# Mutating a nanobody against adenylate kinase 1

Target, adenylate kinase isoenzyme 1 from Tetrapoda: MSTEKLKNHKIIFVVGGPGSGKGTQCEKIVQKYGYTHLSTGDLLRAEVSSGSERGKMLKAIMEKGELVPLDTVLDMLRDAMVAKADVSKGFLIDGYPREVKQGEEFEKKIAPPTLLLYVDAGKETMVKRLLKRGETSGRVDDNEETIKKRLETYYKATEPVITFYKSRGIVRQLNAEGSVDEVFQQVCSHLDTL

Starting binder, a nanobody (VHH): QVQLVESGGGLAKPGGSLRLSCVATGTKIILYSVGWYRQAPGKDRELVAEIIIAIEIEYADSVKGRFTISRDDAKNAVYLQMSDLKSEDTAVYYCNINQRGGRYSDDDGEDYWGQGTRVTVSS

Folding the sequences together gives this model.
């Protein structure tokens, strides 16, 4: 089975930091458009839990305290996409890419993305949202300094990826300051053009 | 009931080394992100190092090159090897496990925390 079926599919990279509301928007996209939502973390968890030969290999790597190779992450993404190619209306790729090289390798091994949706509420709003969550969740790491550090790390890592895909004209930046429905209207305005 | 028990803290001189250990019971940590945080006197708790479900490792800038996080999922344990210790590393160090996917994920899952182990670096 080759990636030929994927070349004509809608493939959306979804980027958004902690407190951006990315997960909620992905859920609404799945419900309205019938896309398949793929998260690299979820794929890894599922593969290890399945007891497959790849899952056993991944478990052995993890038990040594080593990281999963990029090619293996790409193989899991490709396999999941191919498995759904005949029934899916499109794909939401979440948690990938984390750097430009990863995006380039995805395109080489799988297919080019159609759009990158950049879910951005701005640093100040995301800090406020994460602080509010900490008050109700009881999480000890949700203090203002820790949150600001996480967001600084996120923006620094994300900037090169956004810049790269902006040069290709496929970034669609969402103003995620508003309500869930207001943000989703922006999402729909972009996805309806596809 | 998930419990995390840290050990390995203590007194060190500048330039010295310590190895922190955290053992989990009540769950298997292999499918979790695991990390170390610290809280210095009068300061908020801050991230030191995190392994994001064996995909990625993050370090605070202040500890890069000096600290190494690792995990041993067969022993259900997380470790922090601290080298070239500095006085500013003095803090209580806390073990954490969670289901976050790193800096891009929503933090909807529950966290589990240990009670902490004290590290003091002084001449």
């Amino acid at each position: 089975m080759s990636t030929e079926k994927l070349k004509n599919h809608k493939i959306i990279f979804v980027v958004g930091g902690p407190g951006s509301g990315k997960g909620t928007q992905c859920e609404k996209i799945v419900q309205k458009y019938g896309y398949t939502h793929l998260s690299t973390g979820d794929l890894l968890r599922a593969e290890v839990s399945s007891g497959s030969e790849r899952g056993k290999m991944l478990k052995a790597i993890m038990e040594k305290g080593e990281l999963v190779p990029l090619d293996t992450v790409l193989d899991m993404l490709r396999d999941a996409m191919v498995a759904k190619a005949d029934v899916s209306k499109g794909f939401l790729i979440d948690g990938y890419p984390r750097e430009v090289k990863q995006g380039e390798e995805f395109e080489k091994k799988i297919a080019p993305p159609t759009l990158l949706l950049y879910v951005d509420a701005g640093k100040e709003t995301m800090v406020k949202r994460l602080l509010k969550r900490g008050e109700t969740s009881g999480r000890v790491d949700d203090n203002e300094e820790t949150i600001k550090k996480r967001l600084e790390t996120y923006y620094k890592a994300t900037e090169p990826v956004i810049t790269f895909y902006k040069s290709r004209g496929i970034v669609r930046q969402l103003n995620a300051e508003g309500s869930v429905d207001e943000v989703f209207q922006q999402v729909c305005s972009h996805l309806d053009t596809l | 009931q998930v419990q995390l028990v840290e050990s390995g803290g203590g007194l060190a001189k500048p330039g010295g080394s310590l190895r922190l250990s955290c053992v989990a019971t009540g769950t298997k940590i292999i499918l979790y992100s695991v990390g170390w945080y610290r809280q210095a006197p009068g300061k908020d708790r801050e991230l030191v190092a995190e392994i994001i479900i064996a995909i990625e490792i993050e370090y605070a800038d202040s500890v890069k090159g000096r600290f190494t996080i690792s995990r041993d999922d067969a022993k259900n344990a997380v470790y922090l090897q601290m080298s070239d210790l500095k006085s500013e590393d003095t803090a209580v160090y806390y073990c954490n496990i969670n289901q976050r996917g790193g800096r891009y994920s929503d933090d909807d899952g529950e966290d589990y925390w240990g009670q902490g182990t004290r590290v003091t670096v002084s001449s």

The site spans the target's glycine-rich loop at Gly16 to Gly21, a largely nonpolar patch around Leu44, Val48, Met62 and Leu67, and a basic region including Arg45, Arg98, Arg133, Arg139 and Arg150. The binder starts with CDR1 and CDR2 on the nonpolar patch and CDR3 among the arginines. Numbering runs sequentially along each chain, without an antibody scheme.

All structures and binding effects here are computed, and none is measured. Each mutant is compared with the reference, the best design up to that point.

## Q99W

Q99W, in CDR3, is predicted to improve binding and becomes the reference. Binder Gln99 hydrogen-bonds through its backbone to target Arg45. Trp99 keeps that bond and also packs against the arginine, probably because a broad indole ring suits its long, flat-ended side chain.

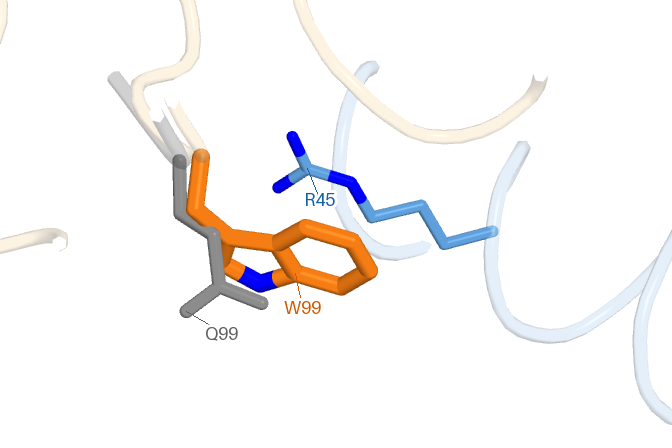
Q99W beside target Arg45, with the old side chain gray, the new one orange and target residues blue. Here and below, any dashes link polar atoms that lie close in one sampled model; a bond that most other predictions lack is treated as absent in the text.

## I52E

I52E, in CDR2, is predicted to be harmless but no help, so the reference stays. Binder Ile52 only grazes target Arg98, whereas Glu52 forms a salt bridge with it. Binder Gly101 loses its backbone hydrogen bond to that arginine. The cost of removing water from the new charge may cancel the bridge's benefit.

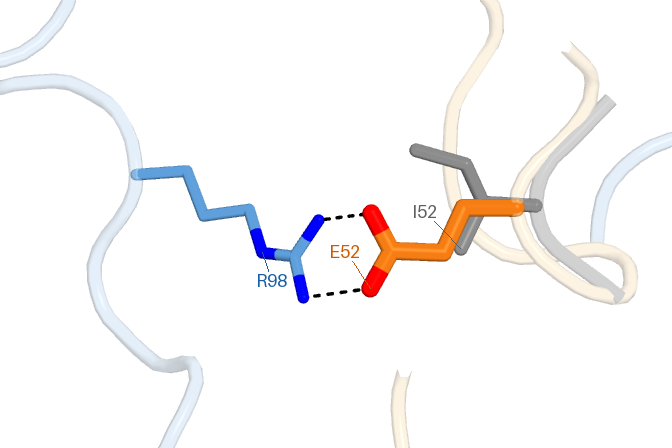
I52E with target Arg98.

## R100D

R100D, in CDR3, is predicted to impair binding and is dropped. Binder Arg100 rests against target Arg139 despite their like charges. Asp100 removes that repulsion but finds no lasting partner, and the bond from binder Gly101 to target Arg98 disappears. Reach may matter more here than charge.

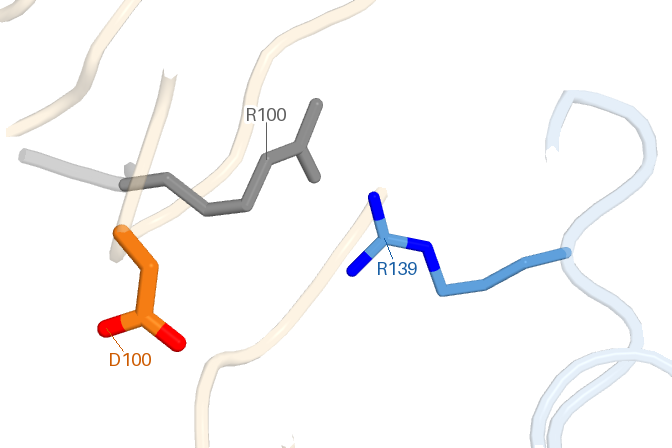
R100D with target Arg139.

## I55L

The calculation favors I55L, in CDR2, and it joins the reference. Binder Leu55 packs against target Thr40 and Leu44 just as Ile55 does, so its own contacts do not explain the gain. Elsewhere, binder Tyr37 and Arg100 gain hydrogen bonds to target Arg150 and Arg45, respectively, while CDR3 loses contacts with target Arg98 and Thr153. Leucine's different branching may let the loops settle differently.

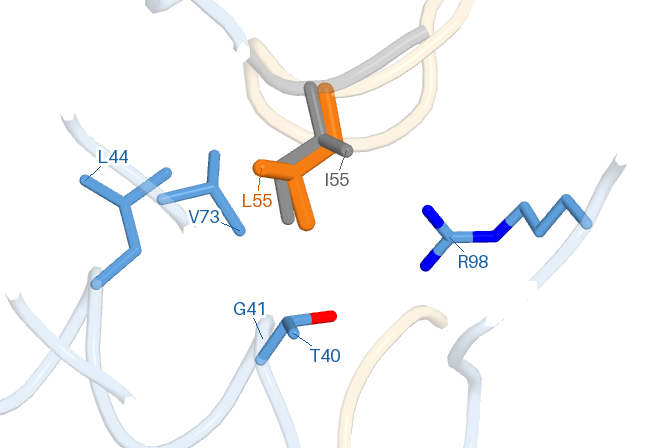
I55L among target Thr40, Gly41, Leu44, Val73 and Arg98.

## R100D + D108E

R100D + D108E, both in CDR3, is predicted to diminish binding and is not kept. Binder Asp100 only brushes target Arg45, to which Arg100 makes a backbone hydrogen bond. Binder Glu108 has no steady partner, where Asp108 lightly touches target Arg133. The pose shifts, and framework contacts with target Asn143, Thr146 and Lys149 vanish. The result resembles R100D alone and says little about Glu108.

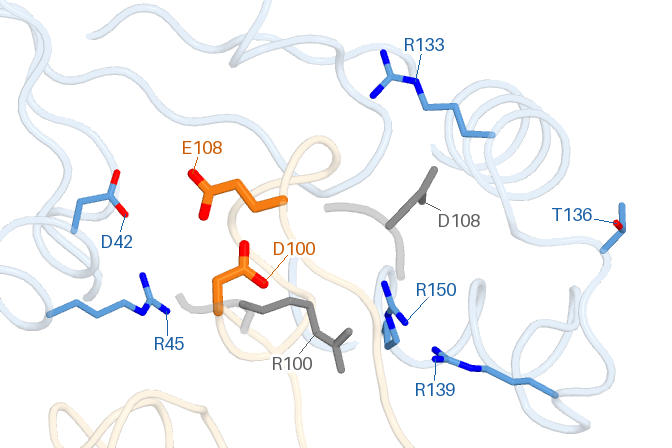
R100D + D108E near target Arg45, Arg133, Arg139 and Arg150.

## Y32H + L55F

Y32H + L55F is strongly disfavored by the calculation, and the reference stands. In CDR1, binder His32 loses the faint contact of Tyr32 with target Arg45. Binder Phe55 reaches beyond target Thr40 and Leu44 to Gly41, Val73 and Arg98, but the pose moves and framework bonds to target Lys149, Arg150 and Lys156 break. The ring may be too bulky, although the two effects cannot be separated.

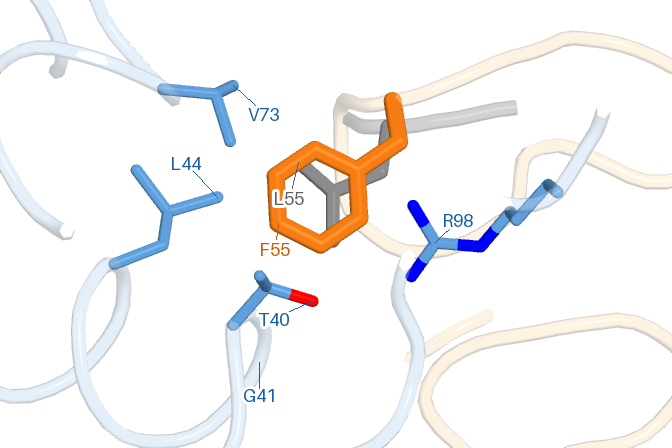
L55F among target Thr40, Gly41, Leu44, Val73 and Arg98.

## E56F + G101E + Y104L

E56F + G101E + Y104L is predicted to boost binding, and all three mutations enter the reference. In CDR2, binder Phe56 trades a salt bridge with target Arg98 for packing on Arg98 and Glu99. In CDR3, binder Gly101 has little contact, whereas Glu101 forms a salt bridge with target Arg98 and hydrogen-bonds to Ser39 and the backbone of Gly41 and Asp42, despite Asp42's negative charge.

Binder Tyr104 lies on target Gly23; Leu104 instead packs against target Gly95, Arg98 and Tyr154 and makes a backbone hydrogen bond to Lys22. The group plausibly encloses target Arg98 better, but no single mutation can take the credit.

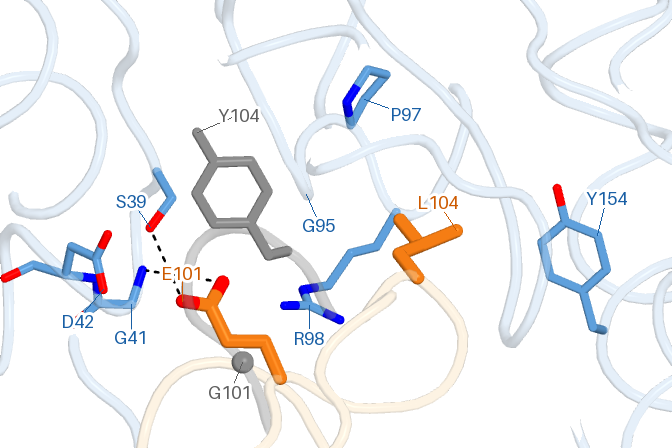
Y104L and G101E near target Ser39, Gly41, Asp42, Gly95, Arg98 and Tyr154, with the old binder laid onto the new pose.

## S105D

S105D, in CDR3, leaves predicted binding about the same and is not adopted. Binder Ser105 skims target Gly17 and Pro18. Asp105 also approaches target Lys22 but forms no salt bridge, suggesting that a nearby opposite charge is not enough.

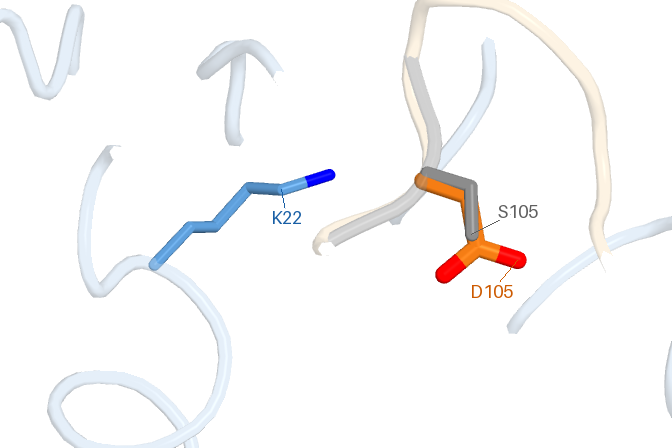
S105D with target Lys22.

## I30L + R100K + L104F

I30L + R100K + L104F is predicted to be neutral, so the reference holds. In CDR1, binder Leu30 adds target Glu63 to the Lys59 and Met62 contacts of Ile30. Binder Lys100 stays near target Arg139 but no longer near Arg150. Binder Phe104 keeps target Lys22 and Arg98 while giving up Gly95 and Tyr154. Gains and losses may cancel.

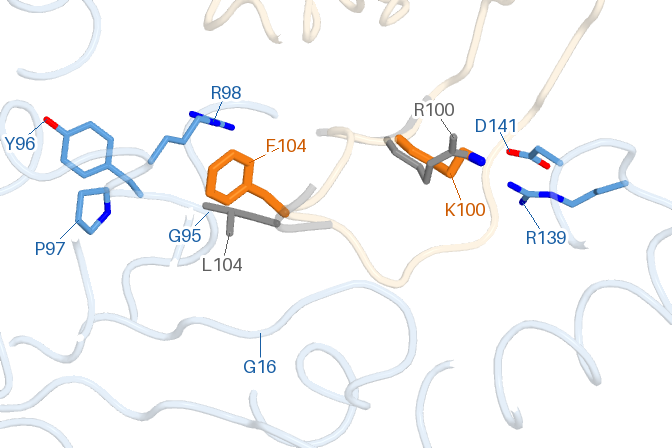
L104F and R100K near target Gly95, Pro97, Arg98 and Arg139.

## L31H + E101D + D111T

L31H + E101D + D111T is predicted to impair binding severely and is discarded. In CDR1, binder His31 retains the contacts of Leu31 with target Arg45 and Val48, though it is more polar. The shorter binder Asp101 keeps the salt bridge to target Arg98 but loses the bonds to Ser39, Gly41 and Asp42. In CDR3, binder Thr111 cannot make the salt bridge of Asp111 with target Arg139. Any of the three could contribute.

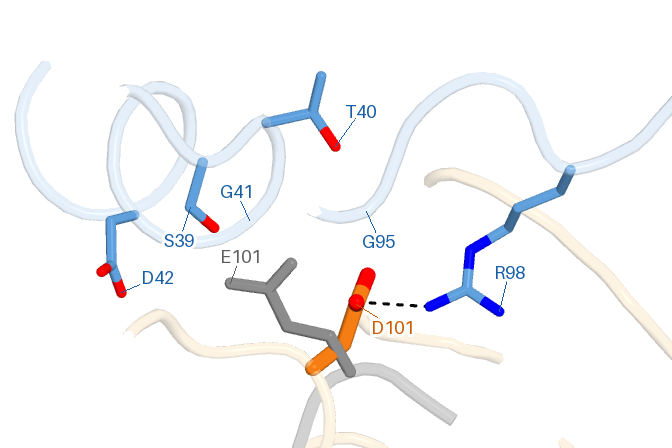
E101D near target Ser39, Gly41, Asp42 and Arg98.

## E101D + R103W + S105F

The calculation is indifferent to E101D + R103W + S105F, all in CDR3, and the reference is unchanged. Binder Asp101 again loses the hydrogen bonds around target Ser39, and its salt bridge moves to target Arg45. Binder Trp103 contacts target Arg150, where Arg103 contacts Arg98, Tyr154 and Ala157. Binder Phe105 now packs on target Tyr154, which may compensate. Shortening Glu101 therefore need not cause a large predicted loss.

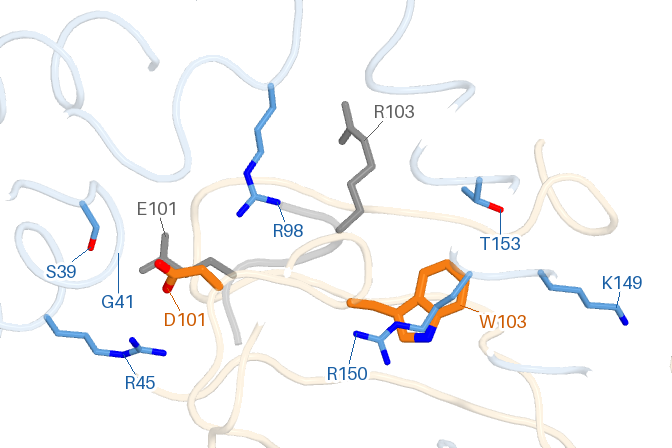
E101D and R103W near target Ser39, Arg45, Arg98 and Arg150.

## L31I

L31I is predicted to be very harmful and is rejected. Binder Ile31 keeps the backbone hydrogen bond and packing with target Arg45 but loses Val48, and binder Phe56 slips off target Glu99. Branching next to the backbone may fit poorly here. The histidine mutant retains Val48 and also fares badly, alongside other mutations, so that contact may not be the whole explanation.

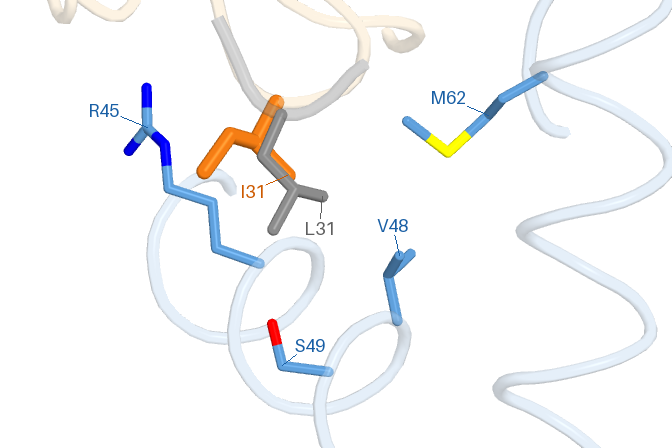
L31I among target Arg45, Val48, Ser49 and Met62.

## D108W

D108W has no appreciable predicted effect and is not retained. Binder Trp108 packs against target Leu130, replacing the slight contact of Asp108 with target Arg133. There seems to be room for a large ring, but little to gain from one.

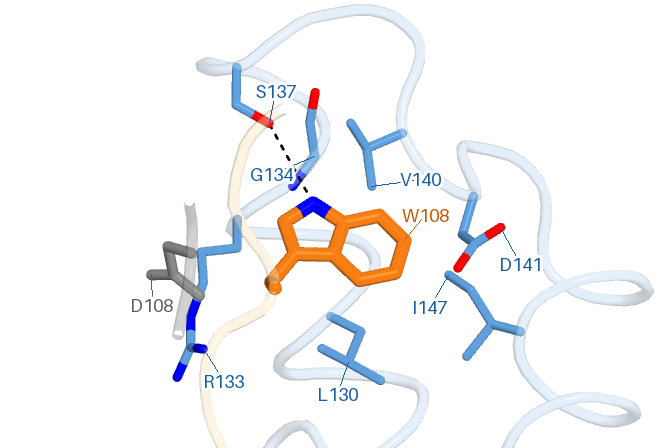
D108W near target Leu130, Arg133 and Val140.

## I30L + D108E

I30L + D108E is predicted to be helpful and becomes the reference. Binder Leu30 again extends its packing to target Glu63. Binder Glu108, one methylene longer than aspartate, lies against target Arg133 and forms salt bridges with Arg139 and Arg150. That reach plausibly helps, but neither mutation is tested alone. Glu108 makes no such bridges in the shifted Asp100 mutant, so they appear to depend on context.

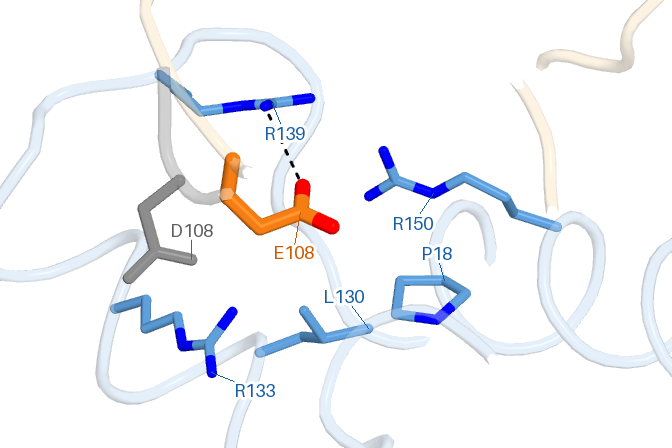
D108E among target Arg133, Arg139 and Arg150.

## L31I + F56L

L31I + F56L is predicted to diminish binding sharply and is set aside. Binder Ile31 keeps only its backbone hydrogen bond to target Arg45, losing the packing on Arg45 and Val48. Binder Leu56 touches target Arg98 but, unlike Phe56, misses Glu99. L31I alone already gives a large predicted loss, so the cost of F56L is uncertain.

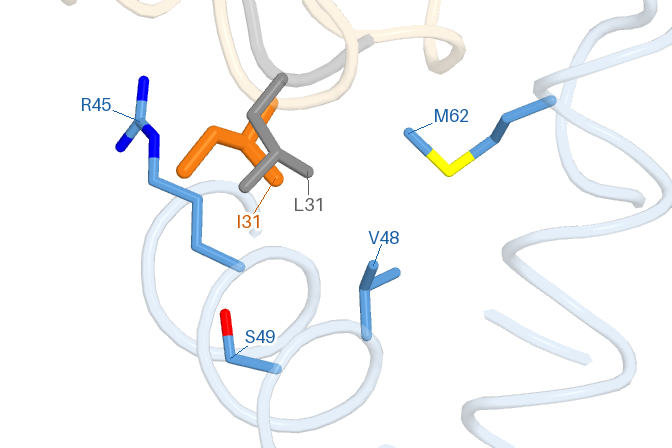
L31I near target Arg45, Val48, Ser49 and Met62.

## L30Q

The calculation disfavors L30Q, and Leu30 stays. Binder Gln30 keeps target Lys59 but loses Met62 and Glu63, and binder Asp106 loses a backbone hydrogen bond to target Arg133. A polar amide probably suits the methionine surface less well than leucine or isoleucine does.

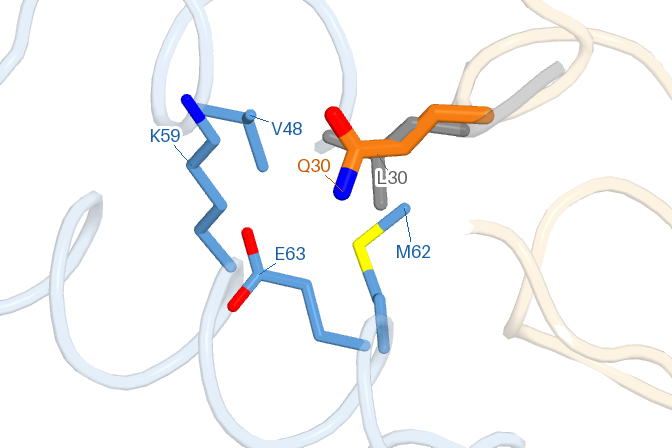
L30Q near target Val48, Lys59, Met62 and Glu63.

## W99R + R103S

W99R + R103S is predicted to impair binding greatly and is not carried forward. Binder Arg99 replaces the packing and backbone bond of Trp99 at target Arg45 with an encounter between like charges. Binder Arg103 hydrogen-bonds to target Thr158 and the backbone of Arg98; the short Ser103 loses those bonds and only packs on target Thr153 and Tyr154. Both changes plausibly contribute.

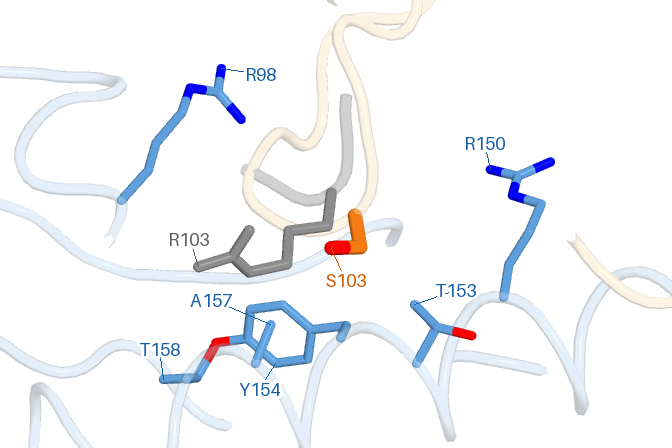
R103S near target Arg98, Thr153, Tyr154, Ala157 and Thr158.

## R103W

R103W is predicted to be harmful, and the reference keeps Arg103. Binder Trp103 preserves packing on target Arg98, Tyr154 and Ala157 but loses the hydrogen bonds to Thr158 and the Arg98 backbone. Here those bonds seem to outweigh the repulsion between the two arginines. The earlier neutral Trp103 mutant carries other mutations and places the ring differently.

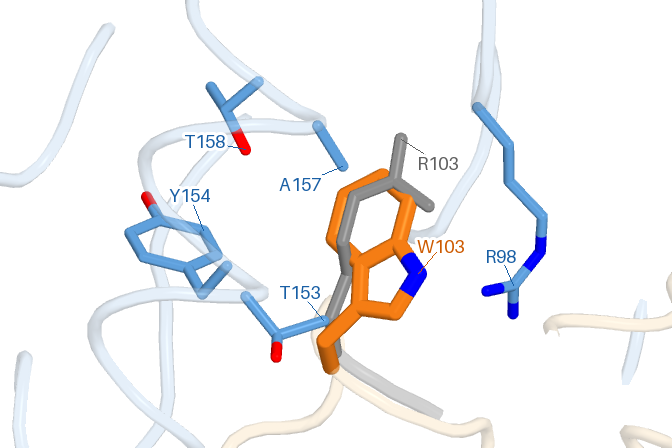
R103W among target Arg98, Tyr154, Ala157 and Thr158.

## The final design and what the target wants

The best design carries I30L + I55L + E56F + Q99W + G101E + Y104L + D108E. The calculation favors it strongly over the start, and its predicted interface is confident.

Final binder: QVQLVESGGGLAKPGGSLRLSCVATGTKILLYSVGWYRQAPGKDRELVAEIIIALFIEYADSVKGRFTISRDDAKNAVYLQMSDLKSEDTAVYYCNINWREGRLSDDEGEDYWGQGTRVTVSS

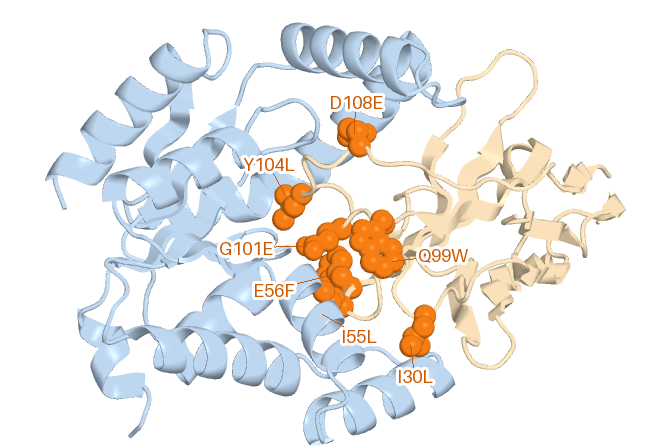
The whole final complex, with the target pale blue, the binder pale orange and side chains that differ from the start as orange spheres.

On the nonpolar patch, the predictions favor aliphatic side chains of particular shapes: binder Leu30 against target Met62, Leu31 against Arg45 and Val48, and Leu55 against Thr40, Leu44 and Val73. Beside the target's arginines they favor packing, from binder Trp99 on Arg45 and, as part of a group, Phe56 and Leu104 on Arg98.

The favored polar side chains are long enough to reach partners: binder Glu101 to target Ser39 and the neighboring backbone, Arg103 to Thr158 and the Arg98 backbone, and Glu108 to Arg139 and Arg150. Of these, only Arg103 is supported by a single mutation. Binder Asp106, never varied, hydrogen-bonds to the backbone of the target's glycine-rich loop, and binder Asp111 pairs with target Arg139.

The predictions argue against binder Gln30, Ile31, Asp100 and, on its own, Trp103. His31, Phe55, Arg99, Ser103 and Thr111 are suspect, but appear only in combinations. Although the site is basic, simply adding acids, as at binder positions 52, 100 and 105, brings no predicted gain.